# Tuning a minibinder against a Flavobacterium DUF4294 protein

Our target is a DUF4294 domain-containing protein from Flavobacterium.

Target sequence: MEKGESFFIATQILVKLIHRQTGITTFKLIKDLKSGWKAWWSNNAASLYDIDLKAEYDPFKELDDFYIEGMLVKAFREGKLQRQDPAKPIDLAELSATWKERLNKSRKAREEKAAKEKAALEENK

Starting binder: DEEDDLVALVAIAAALLNARNAGSREERREAFRSAREFALEVVDDDDEDVVRFVLSARNFVFDDDDD

Every structure and binding effect we discuss is a computed prediction, and none has been measured.

## The two binding helices

We begin with V7E/N59R/F60W. On the binder's first helix, V7 rests against target M71. On its third, N59 grazes target G36 and A39, and F60 meets target L14, W37 and W40. This mutant is predicted to engage the target more tightly than the starting design does. E7 keeps M71 and adds a salt bridge to target K74, W60 presents a larger ring to the same partners, and R59 only brushes target N43. The charge pair and the ring are both plausible contributors. We keep all three mutations, and this becomes our reference, the best design so far.

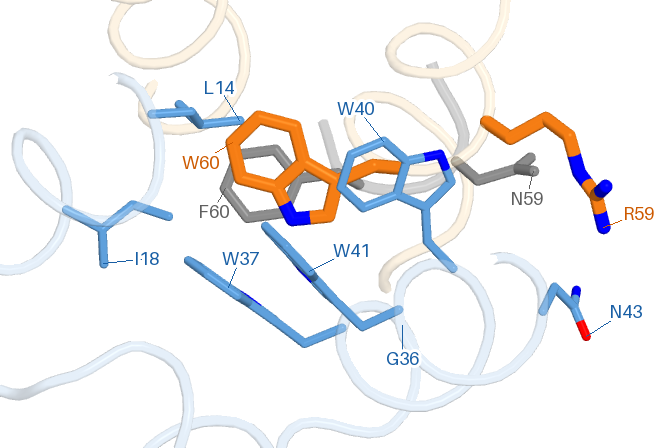
F60W and N59R near target L14, W37, W40 and N43, with old side chains gray, new ones orange and target residues blue. In every panel, a dashed line is a polar contact in that particular model; a bond that most other predictions lack is treated as absent in the text.

Now take V10L/A13P/D64E. Binder V10 nestles among target I13, I68, M71 and L72, A13 faces target I13 and L14, and D64 has no lasting partner. The modelled complex seems far more loosely bound, and the binder cannot be placed reliably. Proline probably disrupts the helix, and leucine may crowd the valine's site.

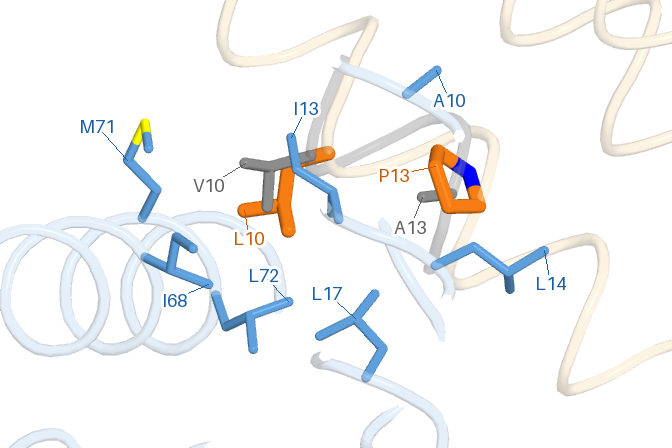
V10L and A13P beside target I13, L14, I68, M71 and L72.

E7V/W60F restores two original residues, replacing the partner of target M71 and K74 and the ring against target L14, W37 and W40. This binder is predicted to bind much less strongly than the reference. The salt bridge disappears, and F60 misses L14. Since R59 remains, the earlier gain likely depends on E7, W60 or both.

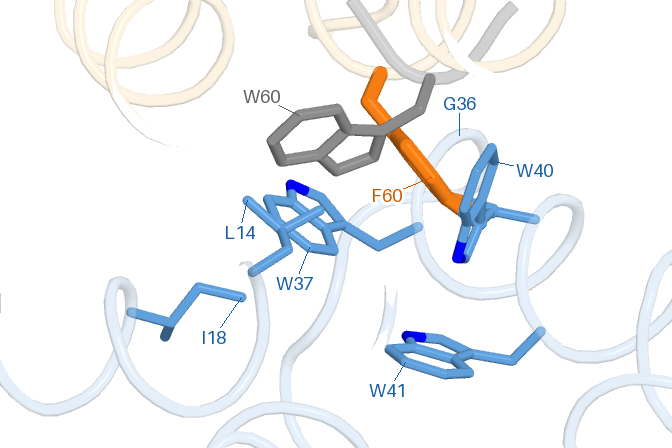
W60F among target L14, W37 and W40.

Next is L17M/N18D/F53I. Binder L17 touches target L17, I18 and Q21, N18 hydrogen-bonds to target Q82, and F53 covers target F7, A10, T11 and L14. For predicted binding, the combination is strongly detrimental. No dependable structure emerges, but reshaping two hydrophobic contacts while charging a polar one may be too disruptive.

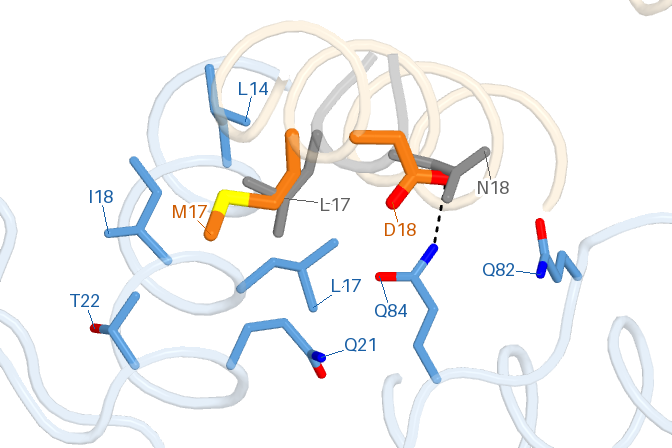
L17M and N18D near target L17, I18, Q21 and Q82.

F53H/A57E/R59D changes that same phenylalanine, along with A57 and R59, which skim target W40 and N43 respectively. We expect this mutant to engage the target far less tightly than the reference does. Its position is uncertain; histidine and glutamate probably make poor partners for this largely nonpolar surface.

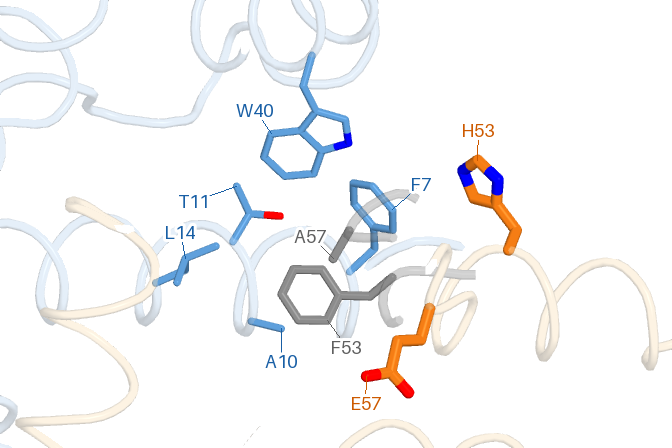
F53H and A57E laid onto the reference pose, near target F7, L14 and W40.

In L17E/N18M/D49N, we replace the binder's partners for target L17, I18, Q21 and Q82, plus D49, which hydrogen-bonds to the backbone of target G4. The complex seems much looser in the prediction, with no trustworthy arrangement. Glutamate would bring charge into a hydrophobic patch, and methionine cannot reproduce asparagine's hydrogen bonding.

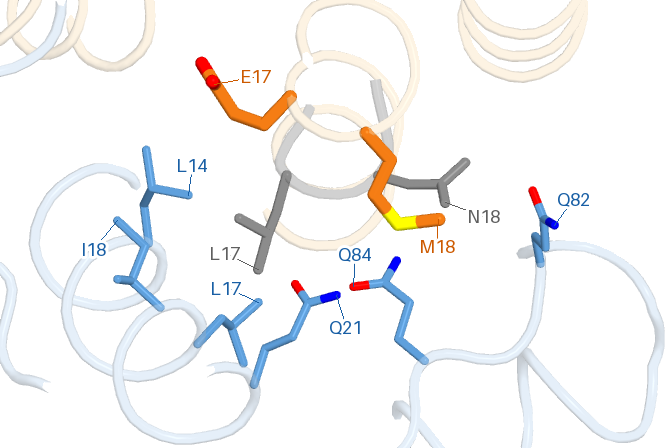
L17E and N18M laid onto the reference pose, near target L17, I18, Q21 and Q82.

Consider E7V/A15M/W60E. Binder E7 pairs with target K74, A15 lightly touches target L81, and W60 lies against target L14, W37 and W40. Computed binding is far weaker, and the placement is unresolved. Losing the salt bridge while swapping a broad ring for a carboxylate is a likely explanation.

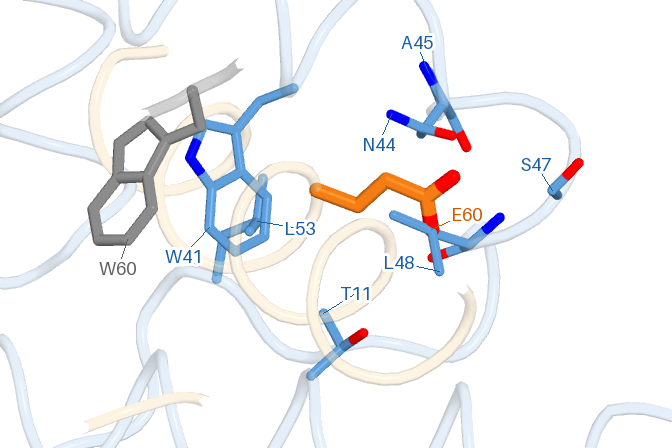
W60E laid onto the reference pose, with target T11, W41, N44 and L48.

## Around the target's W40 and N-terminus

In D5K/F38L/A57L, binder D5 and F38 have no consistent target partners in the reference, and A57 just reaches target W40. For predicted binding, these mutations are beneficial. K5 hydrogen-bonds to target S6, and L57 contacts target L14 and W40, while L38, on the second helix, stays out of the interface. L57 plausibly fills space that alanine leaves empty, though we cannot separate its share. This mutant becomes the reference.

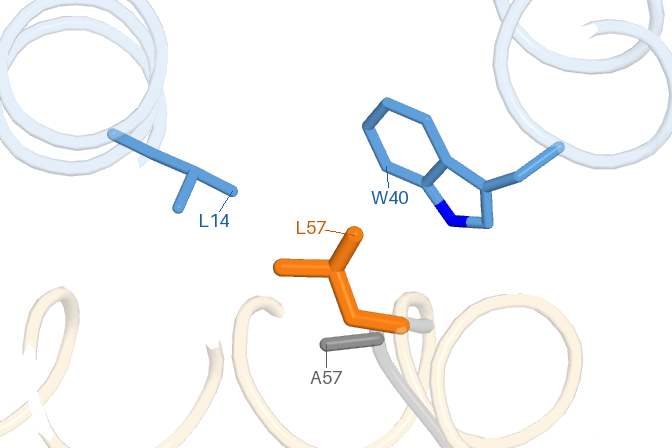
A57L beside target L14 and W40.

Then comes S56E/D63E. Binder S56 touches target F7 and hydrogen-bonds through its backbone to target W40, while D63, in a loop, grazes target G36. The mutant is predicted to engage the target more tightly than the reference does. E56 keeps the same partners, and E63 settles against G36. Elsewhere, binder W60 gains target W41, L9 gains target A10, and D49 adds a hydrogen bond to the backbone of target E5. The longer side chains may help the whole binder seat itself. We carry both forward into the new reference.

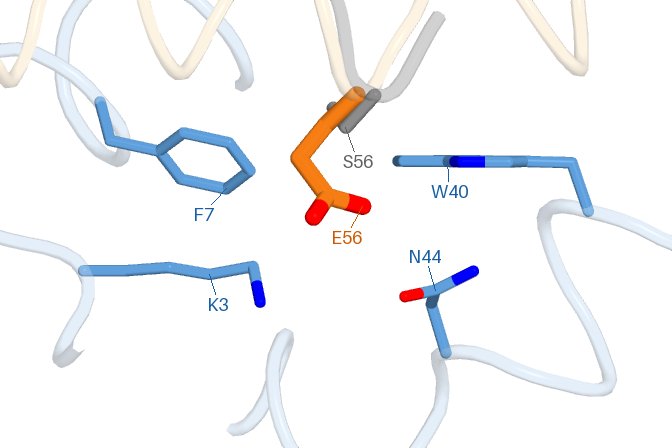
S56E near target K3, F7, W40 and N44.

L17V/E56L/L57S alters the binder's contacts with target L17, I18 and Q21, with F7 and W40, and with L14 and W40, respectively. The modelled complex seems far more loosely bound. L56 retains its partners, but V17 loses I18, and S57 loses L14 and scarcely reaches W40. Both shorter side chains probably leave gaps.

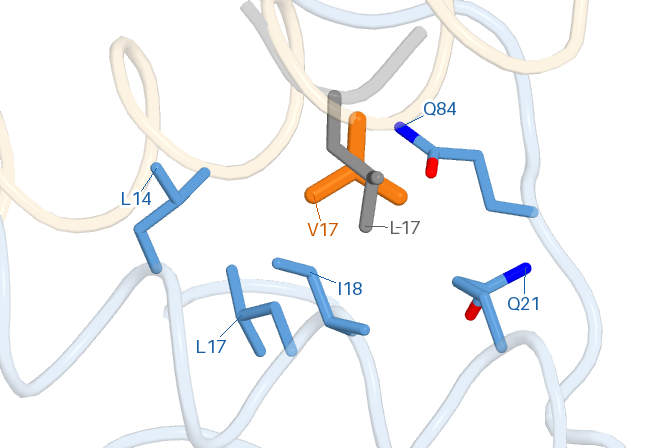
L17V near target L17, I18 and Q21.

Turn to L6A/L9V/D47W. Binder L6 leans on target M71, L9 on target S6, I9 and A10, and D47 hydrogen-bonds to target S6. This binder is expected to bind much less strongly, and it finds no reliable position. Trimming both leucines likely costs packing, while tryptophan puts bulk where a small polar group sits.

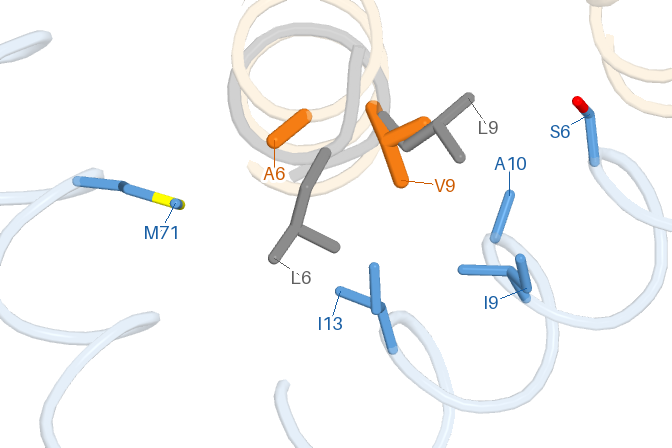
L9V and L6A laid onto the reference pose, near target S6, I9, A10 and M71.

L9H/D49N/R52H changes that same L9 and two neighbours of the target's N-terminus. Binder D49 hydrogen-bonds to the target backbone from G4 through F7, and R52 touches target M1 and K3 and bonds to the backbone of E2. The predicted effect is strongly detrimental. H9 gains a hydrogen bond to target S6 and H52 one to target K3, but N49 keeps only a touch on G4, and the backbone bonds from both positions vanish. Aspartate's charge suits the exposed amides where a helix begins, so neutral asparagine is probably a poor substitute.

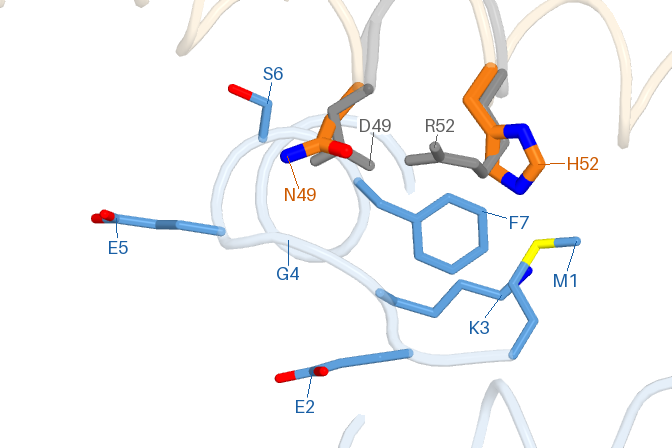
D49N and R52H along target M1 through F7.

## The aromatic patch and its neighbours

In R52E/E56A/W60F, we replace that arginine, the glutamate beside target F7 and W40, and the tryptophan now spanning target L14, I18, W37, W40 and W41. The mutant is computed to engage the target far less tightly than the reference does. E52 trades the arginine's contacts for a salt bridge with target K3, and A56 keeps its partners, but F60 reaches only W37 and W40. The new charge pair apparently cannot make up for what is lost.

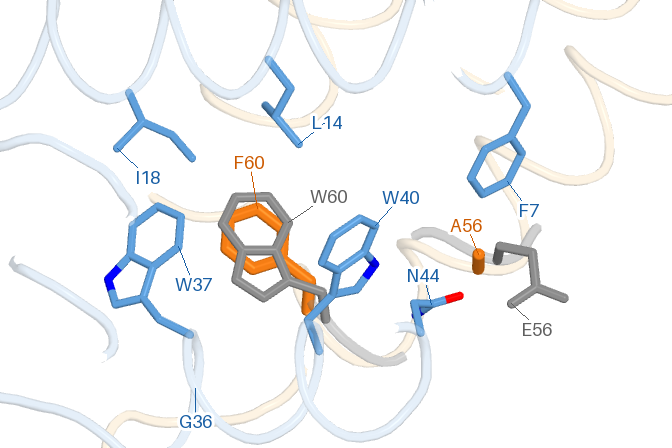
W60F and E56A near target F7, L14, I18, W37 and W40.

A22K/W60Y/E63D changes the same tryptophan, along with binder A22, which has no regular partner, and E63, which rests on target G36. The predicted complex seems much more loosely bound, and its geometry is uncertain. Like phenylalanine, tyrosine may be too small for this patch, although it is not tested alone.

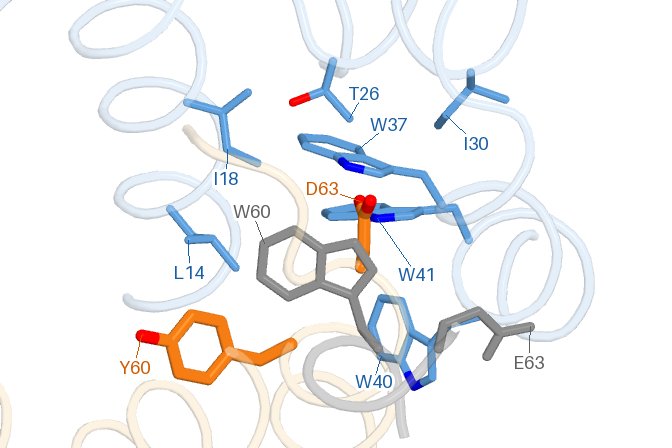
W60Y and E63D laid onto the reference pose, near target L14, W37, W40 and W41.

With A13I/F53L, we enlarge the residue facing target I13 and L14 and remove the ring over target F7, A10, T11 and L14. Predicted binding is far weaker, with no credible placement. Isoleucine may not fit in the alanine's space, and leucine likely covers less than the ring.

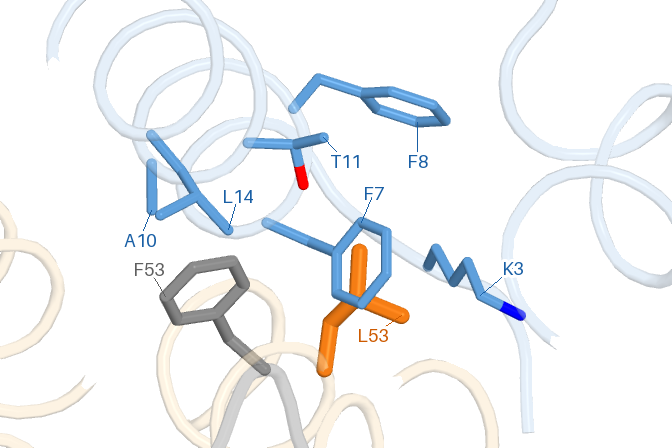
F53L laid onto the reference pose, near target F7, A10, T11 and L14.

## The centre and edges of the interface

E7V/L17R changes the binder's partner for target M71 and K74 and its partner for target L17, I18 and Q21. In the prediction, the pair is strongly detrimental. The binder shifts to a different pose, with V7 against target L81 and R17 against target Q21 and T22. Without the salt bridge, and with charge replacing a hydrophobic contact, the original fit probably no longer holds.

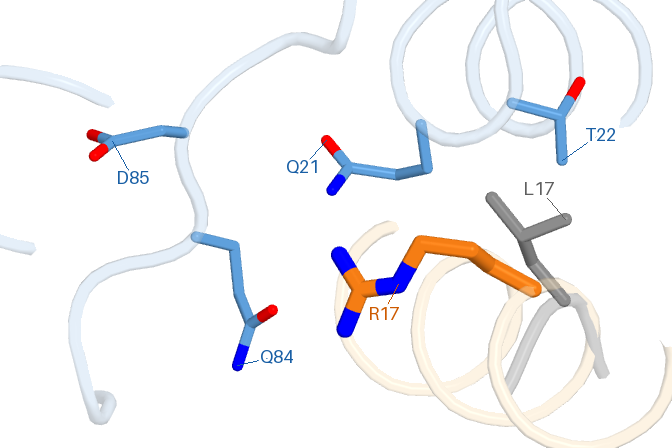
L17R near target Q21, T22 and Q84, with the old binder laid onto the new pose.

In V51F/L57S/E63G, binder V51 has no persistent target contact, L57 meets target L14 and W40, and E63 meets target G36. This mutant is predicted to engage the target less tightly than the reference does. F51 makes no lasting contact either, S57 only skims W40, and G63 lets go of G36. Lost packing at 57 and 63 is the likely cost.

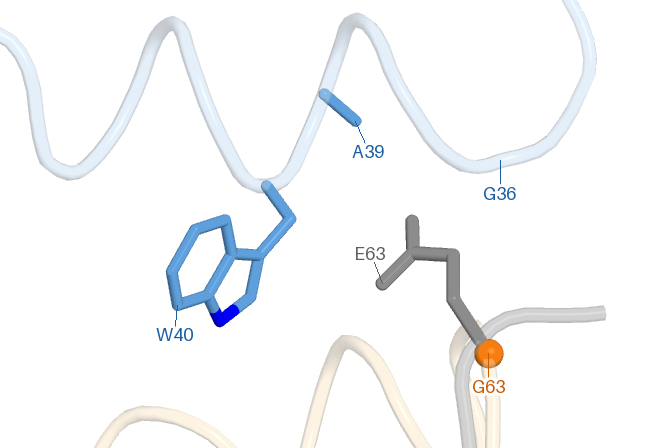
E63G near target G36, A39 and W40.

K5E/F53L replaces the lysine bonded to target S6 and the ring over target F7, A10, T11 and L14. The modelled complex seems far more loosely bound. E5 merely brushes S6, and L53 keeps F7 and A10 but loses T11 and L14. That fits a need for the ring's reach, though the missing hydrogen bond may also count.

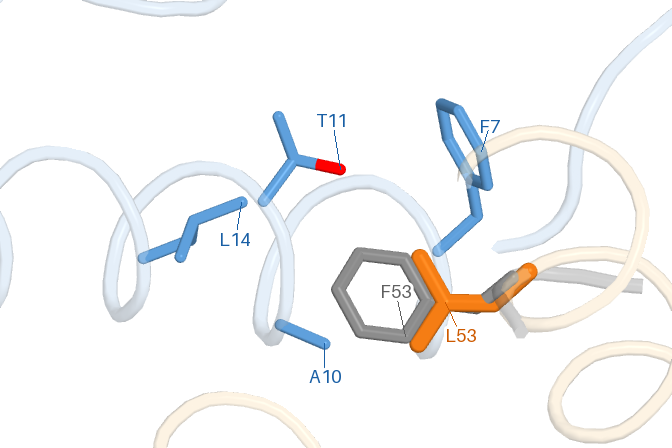
F53L beside target F7, A10, T11 and L14.

In L9K/A15F/E56D, binder L9 lies against target S6, I9 and A10, A15 sits at the edge of target L81 in an earlier model, and E56 contacts target F7 and W40. This binder is expected to bind much less strongly, and its location is unresolved. Lysine may sit poorly on the leucine's nonpolar patch, and phenylalanine may crowd its surroundings.

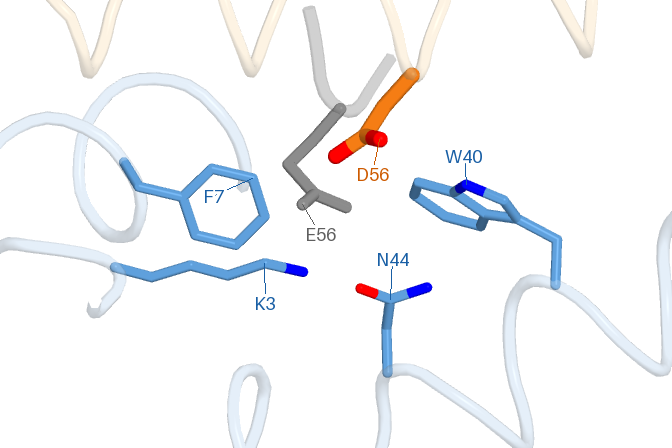
E56D near target K3, F7, W40 and N44.

## What this target wants

The best design overall carries D5K/V7E/F38L/S56E/A57L/N59R/F60W/D63E. It is predicted to bind far better than the starting design, and its modelled interface is a confident one.

Final binder: DEEDKLEALVAIAAALLNARNAGSREERREAFRSARELALEVVDDDDEDVVRFVLELRRWVFEDDDD

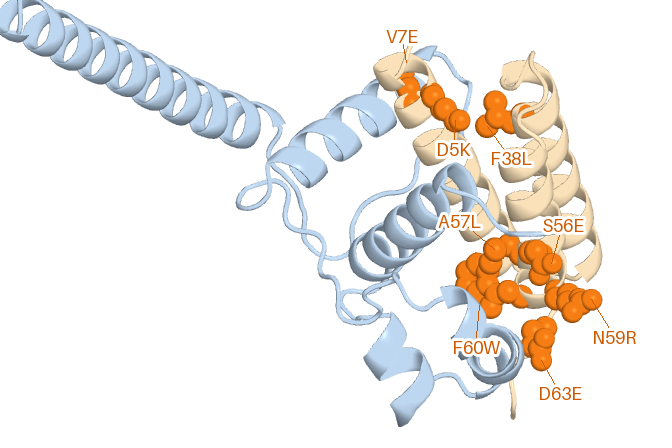
The final complex, with the target pale blue, the binder pale orange and side chains that differ from the start as orange spheres.

Because the mutations come in groups, preferences at single positions are inferences. The predictions favor a continuous hydrophobic face. On the binder's first helix, that means L6, L9, V10, a small A13 and L17, set against the target's I9, I13, L14, L17, I18 and M71. On the third, it means an aromatic F53 over target F7 through L14, L57 beside target L14 and W40, and a large W60 reaching target W37, W40 and W41.

Around that face, they favor well-placed polar groups: binder E7 for target K74, K5 and D47 for target S6, N18 for target Q82, and D49 and R52 for the target's N-terminal backbone, with glutamates at 56 and 63. They disfavor smaller or charged replacements in the hydrophobic face, bulk or proline at binder position 13, and loss of the charge at 49.